Changing an antibody Fv against a Clavibacter michiganensis protein

The target is a septum formation-related domain-containing protein from Clavibacter michiganensis, or possibly one domain of it.

Target sequence: MQGPAAAGVQAWDALLGGECIEPYATPWEEEFTVVDCGSEHHAQMVARVALPQTGDEFPGEDAVRDSADELCIADTVIDYAAARAYDDVQYQAAYPISQDEWMAGDRDVYCFVSRAGGGTFTGTIGVPQPPVVP

Starting Fv: VH: EVQLQQSGAELVRPGALVKLSCKASGFRVRVNPIHWVKQRPEQGLEWIGWINAFIGETIYDPRFRGKASITADTSSNTAYLQLSSLTSEDAAVYYCATLLPPSKTPDFYWGQGTTLTVSA VL: DIQMTQSPSSLFASLGGKVTITCKASQDISDFLAWFQHKPGKGPRLLIHYADRLRPGIPSRFSGSGSGRDYSFSISNLEPEDIATYYCLQQYSGYTFGGGTKLEIK

Here is the predicted structure of the unmutated complex.
Amino acid sequence: MQGPAAAGVQAWDALLGGECIEPYATPWEEEFTVVDCGSEHHAQMVARVALPQTGDEFPGEDAVRDSADELCIADTVIDYAAARAYDDVQYQAAYPISQDEWMAGDRDVYCFVSRAGGGTFTGTIGVPQPPVVP
Amino acid sequence: EVQLQQSGAELVRPGALVKLSCKASGFRVRVNPIHWVKQRPEQGLEWIGWINAFIGETIYDPRFRGKASITADTSSNTAYLQLSSLTSEDAAVYYCATLLPPSKTPDFYWGQGTTLTVSA
Amino acid sequence: DIQMTQSPSSLFASLGGKVTITCKASQDISDFLAWFQHKPGKGPRLLIHYADRLRPGIPSRFSGSGSGRDYSFSISNLEPEDIATYYCLQQYSGYTFGGGTKLEIK
């Protein structure tokens, strides 16, 4: 499925990559309000990327976080020229943090950018993402 | 577990230079900014600046430009605050801090502070 | 540069009472304001984020309000453990602390 998801309220796991979000506080919300990226927005969910770990045993939060960081900061995810137009862009992510989530099949990282000073973006910060495969 | 471990207390002479360290664990300095804050009892808290290694930016409050230099070593996950040309005005407790959601709850995480004493 | 004017600089209050502290920004900061409690020997403790969002684990007798340039912080049902210095911090553009408010309970 090709992102971004439609404007309006979306469940966290309906996000596909490219969604501009207003309001935004944390990547761990159950729902997000998707808005047009031409409007001012507090955050963009720039990519939904599969974690590299496999198997039934949860790899541990540290390992998953380290993988999420590497996946989310890649040049294929972040347009750094666009990001540097704002001097305070920060990255945050949501990912599985427990054996229960891992066993339920949660294997994706949801990569977010926002401004540490709390300002807004206009336009996109993320690189266009390929379709998410179910 | 998110932690910021700061270097020990410093006693220095006027005109000297000092470099304070802040080692992070539980998150990566490469992706999350580190702030430095000065605290004197009569002056309260003053934001010195931050290093945002994610986008390669360092920002200082104008009052600390020329006084402070903030750097990071992402391979050791450590941020540094260098203070030059020390005077009695620089005697203070210095904190490093970061704002991040560790897993489910956003918070400001603070180091334990480093006391800098400047003696005549 | 965004300046923060916090008032009052000190307060005396009675146990069980209520106090209110204000911060005024030099420009609209769009609710990007935090409130911290600071006790000697420890780093500041975050109480409220985004002007009125109480951090989990902080008692509900702490509250924040305001918008634009004008923000308030209140403590009700004052307890002895509330003796501290309180600071606002703007997070809109750079970071600026208010001057602080020292709370004493008599």

The site spans helical residues between Arg65 and Arg84, the Val89 to Gln92 strand, and loops around Ala25, Asp87 and Gly117. Binder residues are marked VH or VL; unmarked residues are the target's. Numbering is sequential along each chain.

All structures and outcomes are computed, and none is confirmed by experiment. Each mutant is compared with the parent, the best design so far, and only improvements carry forward.

1. Q: In CDR-H2, VH Asn52 hydrogen-bonds to the Val89 backbone, and VH Phe54 nestles among residues including Ile73, Tyr80 and Tyr91. Do VH N52S and F54D leave binding intact?

A: No, predicted binding is severely impaired, and no reliable pose emerges. Placing a carboxylate in a hydrophobic patch is probably costly, and serine may miss the hydrogen bond.

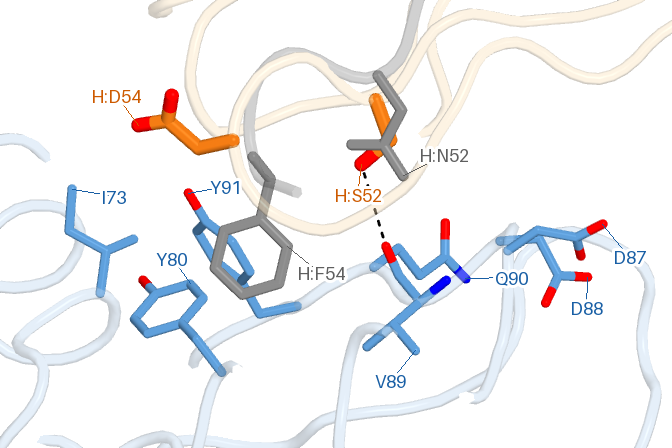
VH F54D and N52S (old side chains gray, new orange) are shown with target Ile73, Tyr80, Val89 and Tyr91 (blue). In every panel, a dashed line is a polar contact in that particular model; the text follows the consensus of the predictions, so the two can differ.

2. Q: VH Ile55 (CDR-H2) touches Arg84, Asp87 and Val89; VL Phe32 (CDR-L1) touches His42 and Gly118. Do VH I55M and VL F32Q cost any binding?

A: No, predicted binding gains, making this the parent. In a shifted pose, the methionine lies against Tyr80, Ala83 and Arg84, the glutamine meets Gly117, and VH Arg30 pairs with Glu70. Flexible methionine may fit the helix better than branched isoleucine.

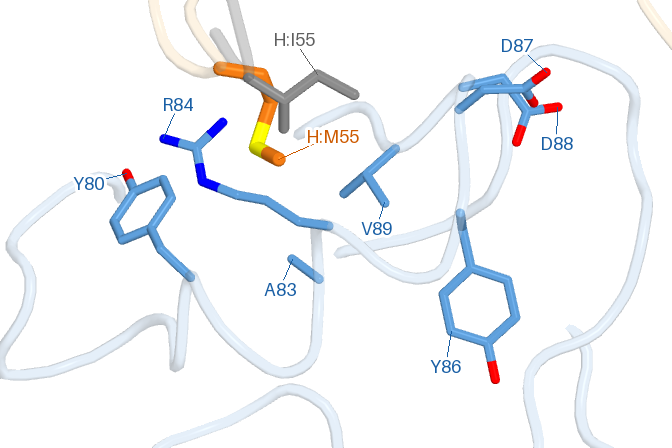
VH I55M is shown with target Tyr80, Ala83 and Arg84.

3. Q: VH Asn52 bonds to Val89, while VH Ser103 (CDR-H3) grazes Trp28. Do VH N52D and S103R damage binding?

A: They do; predicted binding suffers badly, leaving no dependable pose. Aspartate lacks asparagine's hydrogen-bond donor and arginine adds bulk, so either could be responsible.

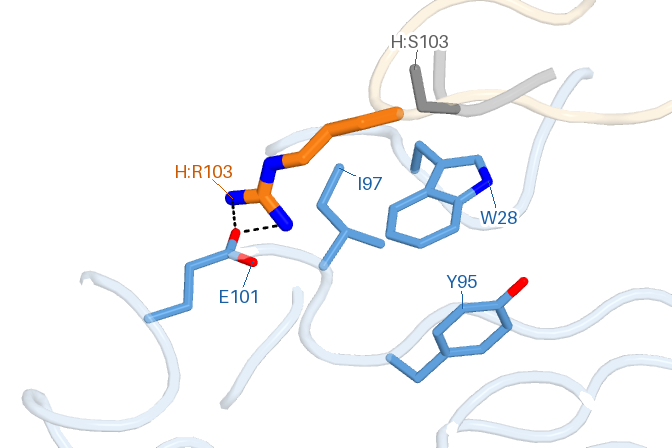
VH S103R is shown with target Trp28, Tyr95 and Ile97.

4. Q: VH Val31 (CDR-H1) sits against Asp69, Ile73 and Tyr91; VH Leu99 (CDR-H3) brushes Gln90 and Ala116. Is binding up, down or flat with VH V31I and L99I?

A: Down, in the prediction. VH Ile31 keeps the same partners, while VH Ile99 has no lasting contact. These small differences do not clearly explain the decline.

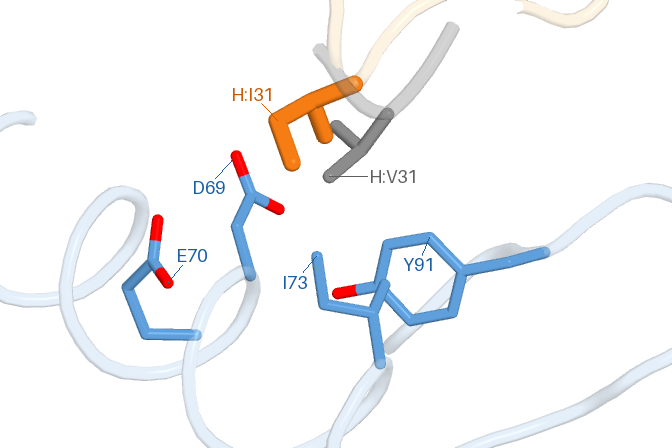
VH V31I is shown with target Asp69, Ile73 and Tyr91.

5. Q: VH Phe27 (CDR-H1) has no regular target partner, and VL Gln32 rests on Gly117. Do VH F27Y and VL Q32Y leave binding intact?

A: No, they impair modelled binding. VL Tyr32 only skims His42, and the pose moves, gaining some contacts but losing the backbone bond from VH Met55 to Arg84. A ring may suit the Gly117 loop less well than glutamine.

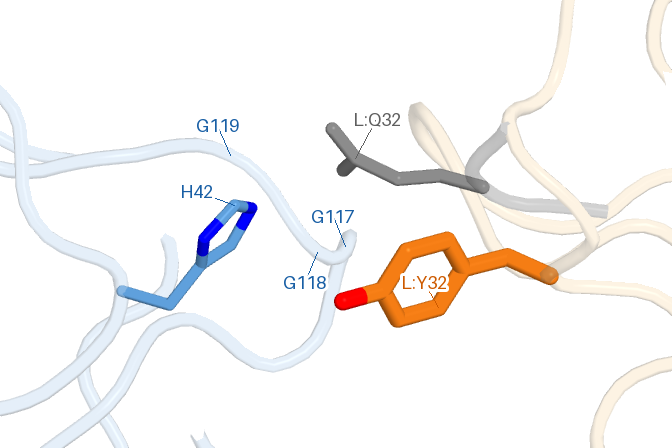
VL Q32Y is shown with target His42 and Gly117.

6. Q: VH Glu57 (CDR-H2) grazes Tyr86 and Asp87, and VL Tyr95 (CDR-L3) grazes Ala116. Do VH E57I and VL Y95F cost anything?

A: No cost; predicted binding roughly holds, and the parent stays. The isoleucine settles against Asp87 and the phenylalanine still brushes Ala116. The pose shifts, with gains and losses that may cancel.

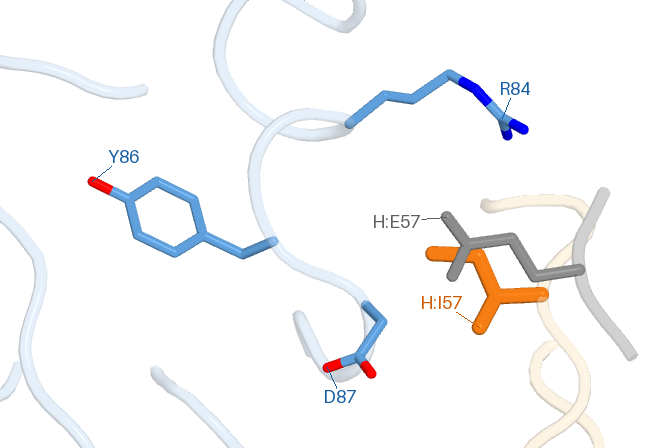
VH E57I is shown with target Tyr86 and Asp87.

7. Q: In CDR-H1, VH Arg30 salt-bridges Glu70 and touches Ile73, while VH Val31 meets Asp69, Ile73 and Tyr91. Do VH R30S and V31T damage binding?

A: They do; computed binding suffers greatly, and the Fv cannot be placed with confidence. Removing a charge pair and setting a hydroxyl beside Ile73 could both contribute.

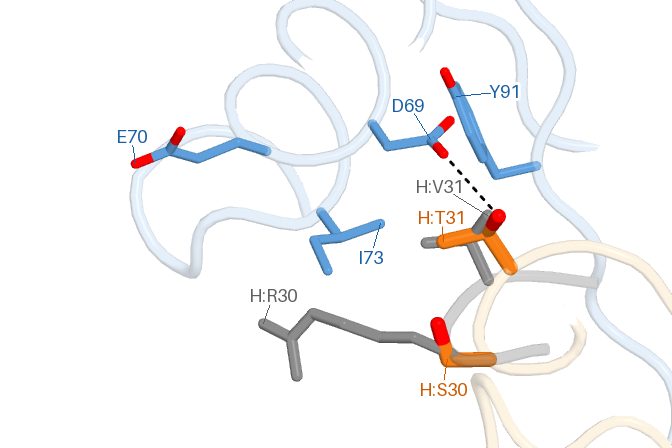
VH R30S and V31T are shown with target Glu70, Ile73 and Tyr91.

8. Q: VH Lys104 (CDR-H3) lightly touches Thr26 and Trp28; VL Gln91 (CDR-L3) rests on Gly117. Up, down or flat: where do VH K104A and VL Q91M take binding?

A: Up, by prediction, and this becomes the parent. The alanine brushes Ala25, the methionine keeps Gly117, and VH Arg28 gains packing against Asp69. Trimming a little-used lysine or covering Gly117 with a less polar side chain may help.

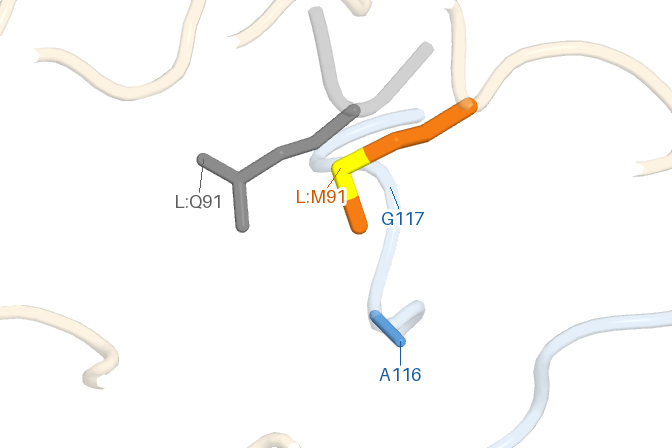
VL Q91M is shown with target Ala116 and Gly117.

9. Q: VH Gly26 (CDR-H1) skims Arg65, and VL Tyr50 (CDR-L2) lies on Gly118. Do VH G26Q and VL Y50E leave binding intact?

A: No, predicted binding is impaired. Both new residues only graze those partners, and VH Arg30 loses packing against Glu70. Added negative charge near an acidic target, or lost glycine flexibility, may be the cause.

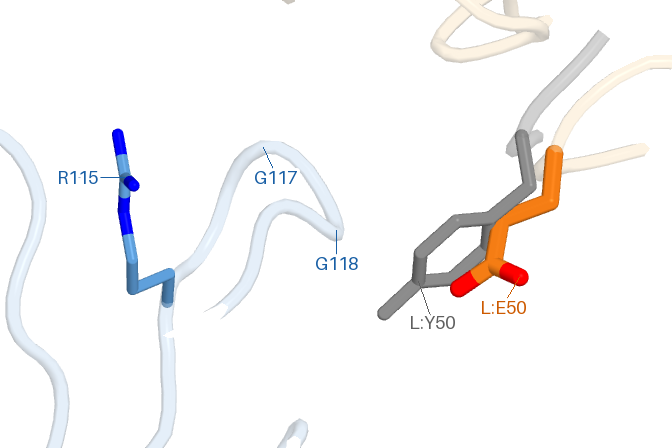
VL Y50E is shown with target Arg115 and Gly118.

10. Q: VH Pro33 (CDR-H1) makes no lasting contact, and VH Ser103 now has a backbone hydrogen bond with Thr26. Do VH P33L and S103G cost any binding?

A: No, modelled binding gains, and both carry forward. The leucine brushes Val89, Gln90 and Ala116, and the glycine Tyr24, Ala25 and Gln90. VL Gln32 switches its hydrogen bond from Gly119 to Gly117. Leucine may fill a gap while glycine lets CDR-H3 settle.

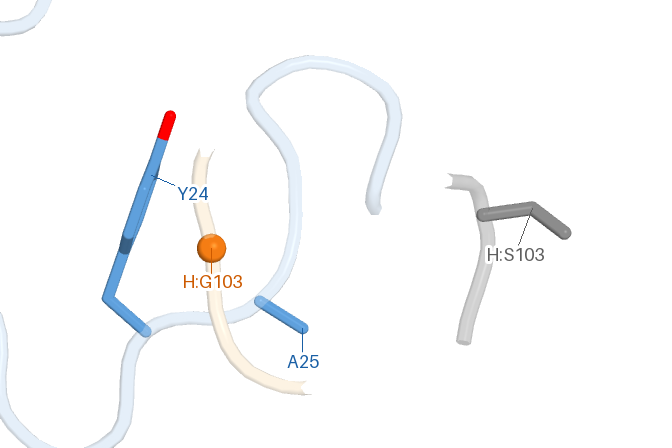
VH S103G is shown with target Tyr24 and Ala25, the old binder overlaid on the new pose.

11. Q: VH Arg28 (CDR-H1), though near Arg65, salt-bridges Asp66, Asp69 and Glu70; VL Tyr95 grazes Ala116 and Gly117. Do VH R28H and VL Y95M damage binding?

A: They do; predicted binding suffers heavily. The histidine holds only Asp66, with a hydrogen bond, and the methionine has no steady partner. Shorter, mostly neutral histidine probably cannot satisfy the acidic cluster.

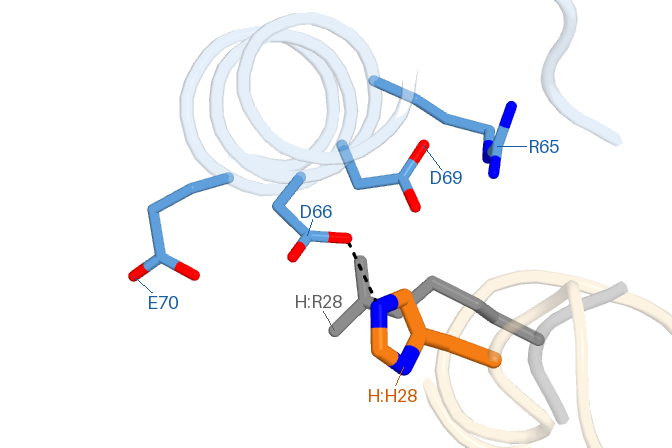
VH R28H is shown with target Arg65, Asp66, Asp69 and Glu70.

12. Q: VH Arg30 engages Glu70 and Ile73, and VL Tyr95 still skims Ala116 and Gly117. Is binding up, down or flat with VH R30S and VL Y95H?

A: Far down, as computed. Neither new residue keeps contact, and VH Arg28 also loses its bridge to Glu70. Both mutants containing VH R30S fall sharply, implicating the arginine, although it is never changed alone.

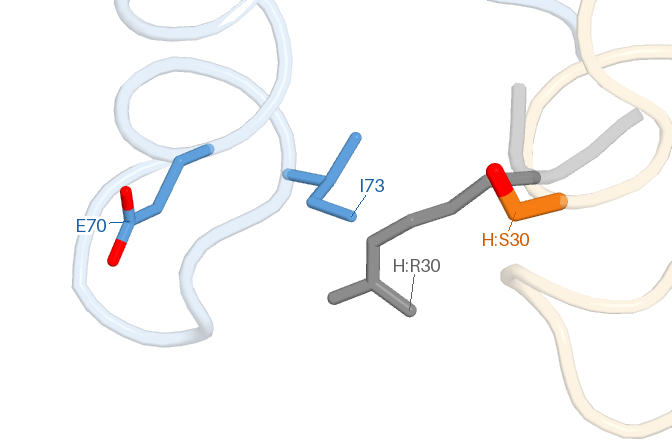
VH R30S is shown with target Glu70 and Ile73.

13. Q: VH Leu99 now presses against Ala116, while VL Tyr50 only brushes Gly118. Do VH L99Q and VL Y50V leave binding intact?

A: Yes, and predicted binding improves, giving a new parent. The glutamine keeps the packing and hydrogen-bonds to the Ala116 backbone, a plausible source of the gain. The valine makes no lasting contact, so the ring appears dispensable.

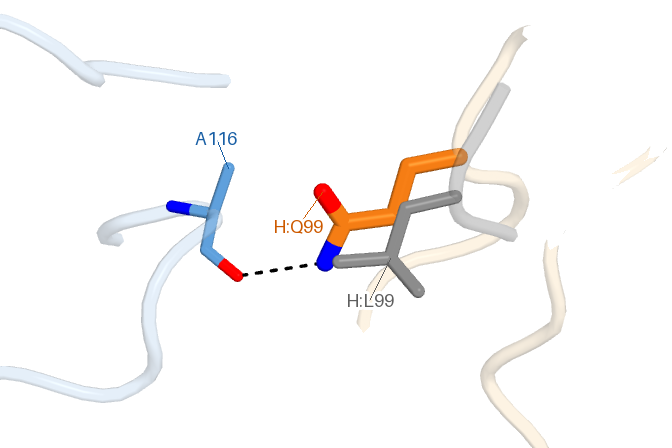
VH L99Q is shown with target Ala116.

14. Q: VH Asn52 bonds to the Val89 backbone, and VL Ser93 (CDR-L3) grazes Asp87. Do VH N52G and VL S93E cost anything?

A: Yes, much predicted binding is lost. The glycine lets go of Val89, the glutamate brushes Asp87, and the pose shifts. The missing bond and repulsion between the acids are both plausible causes.

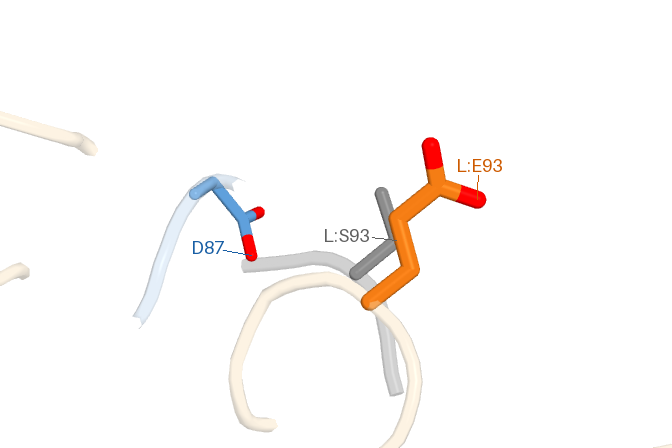
VL S93E is shown with target Asp87.

15. Q: VH Gln99 bonds to Ala116, and VL Tyr92 (CDR-L3) lightly touches Arg115. Do VH Q99L and VL Y92E damage binding?

A: They do; modelled binding drops steeply. The leucine touches Ala116 without bonding, and the glutamate forms no salt bridge with Arg115. The pose moves and VL Gln32 loses its bond to Gly117, suggesting a looser hold on this loop.

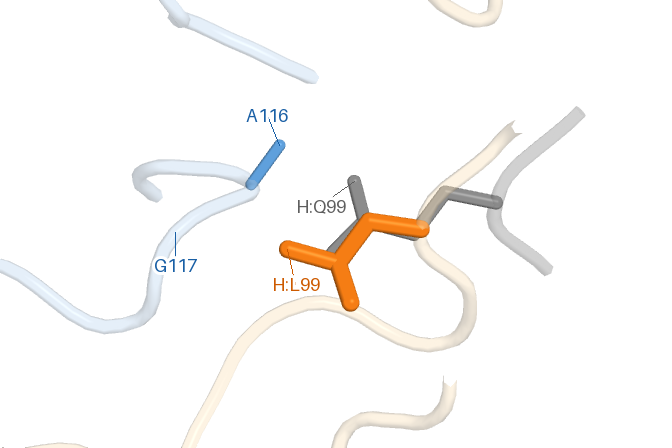
VH Q99L is shown with target Ala116 and Gly117.

The best design is mutant 13, predicted with a confident interface to bind far better than the start. It carries VH P33L, I55M, L99Q, S103G and K104A, with VL F32Q, Y50V and Q91M.

Final Fv: VH: EVQLQQSGAELVRPGALVKLSCKASGFRVRVNLIHWVKQRPEQGLEWIGWINAFMGETIYDPRFRGKASITADTSSNTAYLQLSSLTSEDAAVYYCATQLPPGATPDFYWGQGTTLTVSA VL: DIQMTQSPSSLFASLGGKVTITCKASQDISDQLAWFQHKPGKGPRLLIHVADRLRPGIPSRFSGSGSGRDYSFSISNLEPEDIATYYCLQMYSGYTFGGGTKLEIK

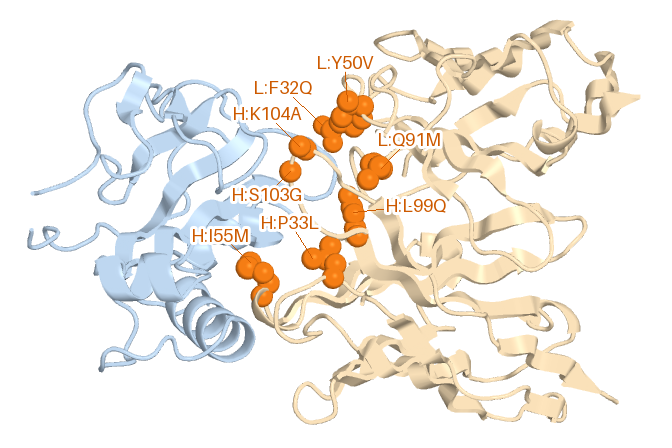
The final complex is shown with the target pale blue, the binder pale orange and side chains that differ from the start as orange spheres.

What does this target want? Changes come in pairs, so individual roles are inferred. The predictions favor arginines at VH 28 and 30 facing Asp66, Asp69 and Glu70, and hydrophobic cover from VH Val31, VH Phe54 and VH Met55 across Ile73, Tyr91 and Tyr80. They favor amides that bond to the target's backbone: VH Asn52 to Val89, VH Gln99 to Ala116 and VL Gln32 to Gly117. Small residues suit VH 103 and 104, whose backbones bond to Ala25, while VH Trp50 and VH Ile59 cover Asp87 and VL Met91 covers Gly117.

The predictions argue against removing either arginine, replacing VH Asn52 or restoring a ring at VL 32. They also discourage new acidic side chains, since every mutant that adds one fares worse.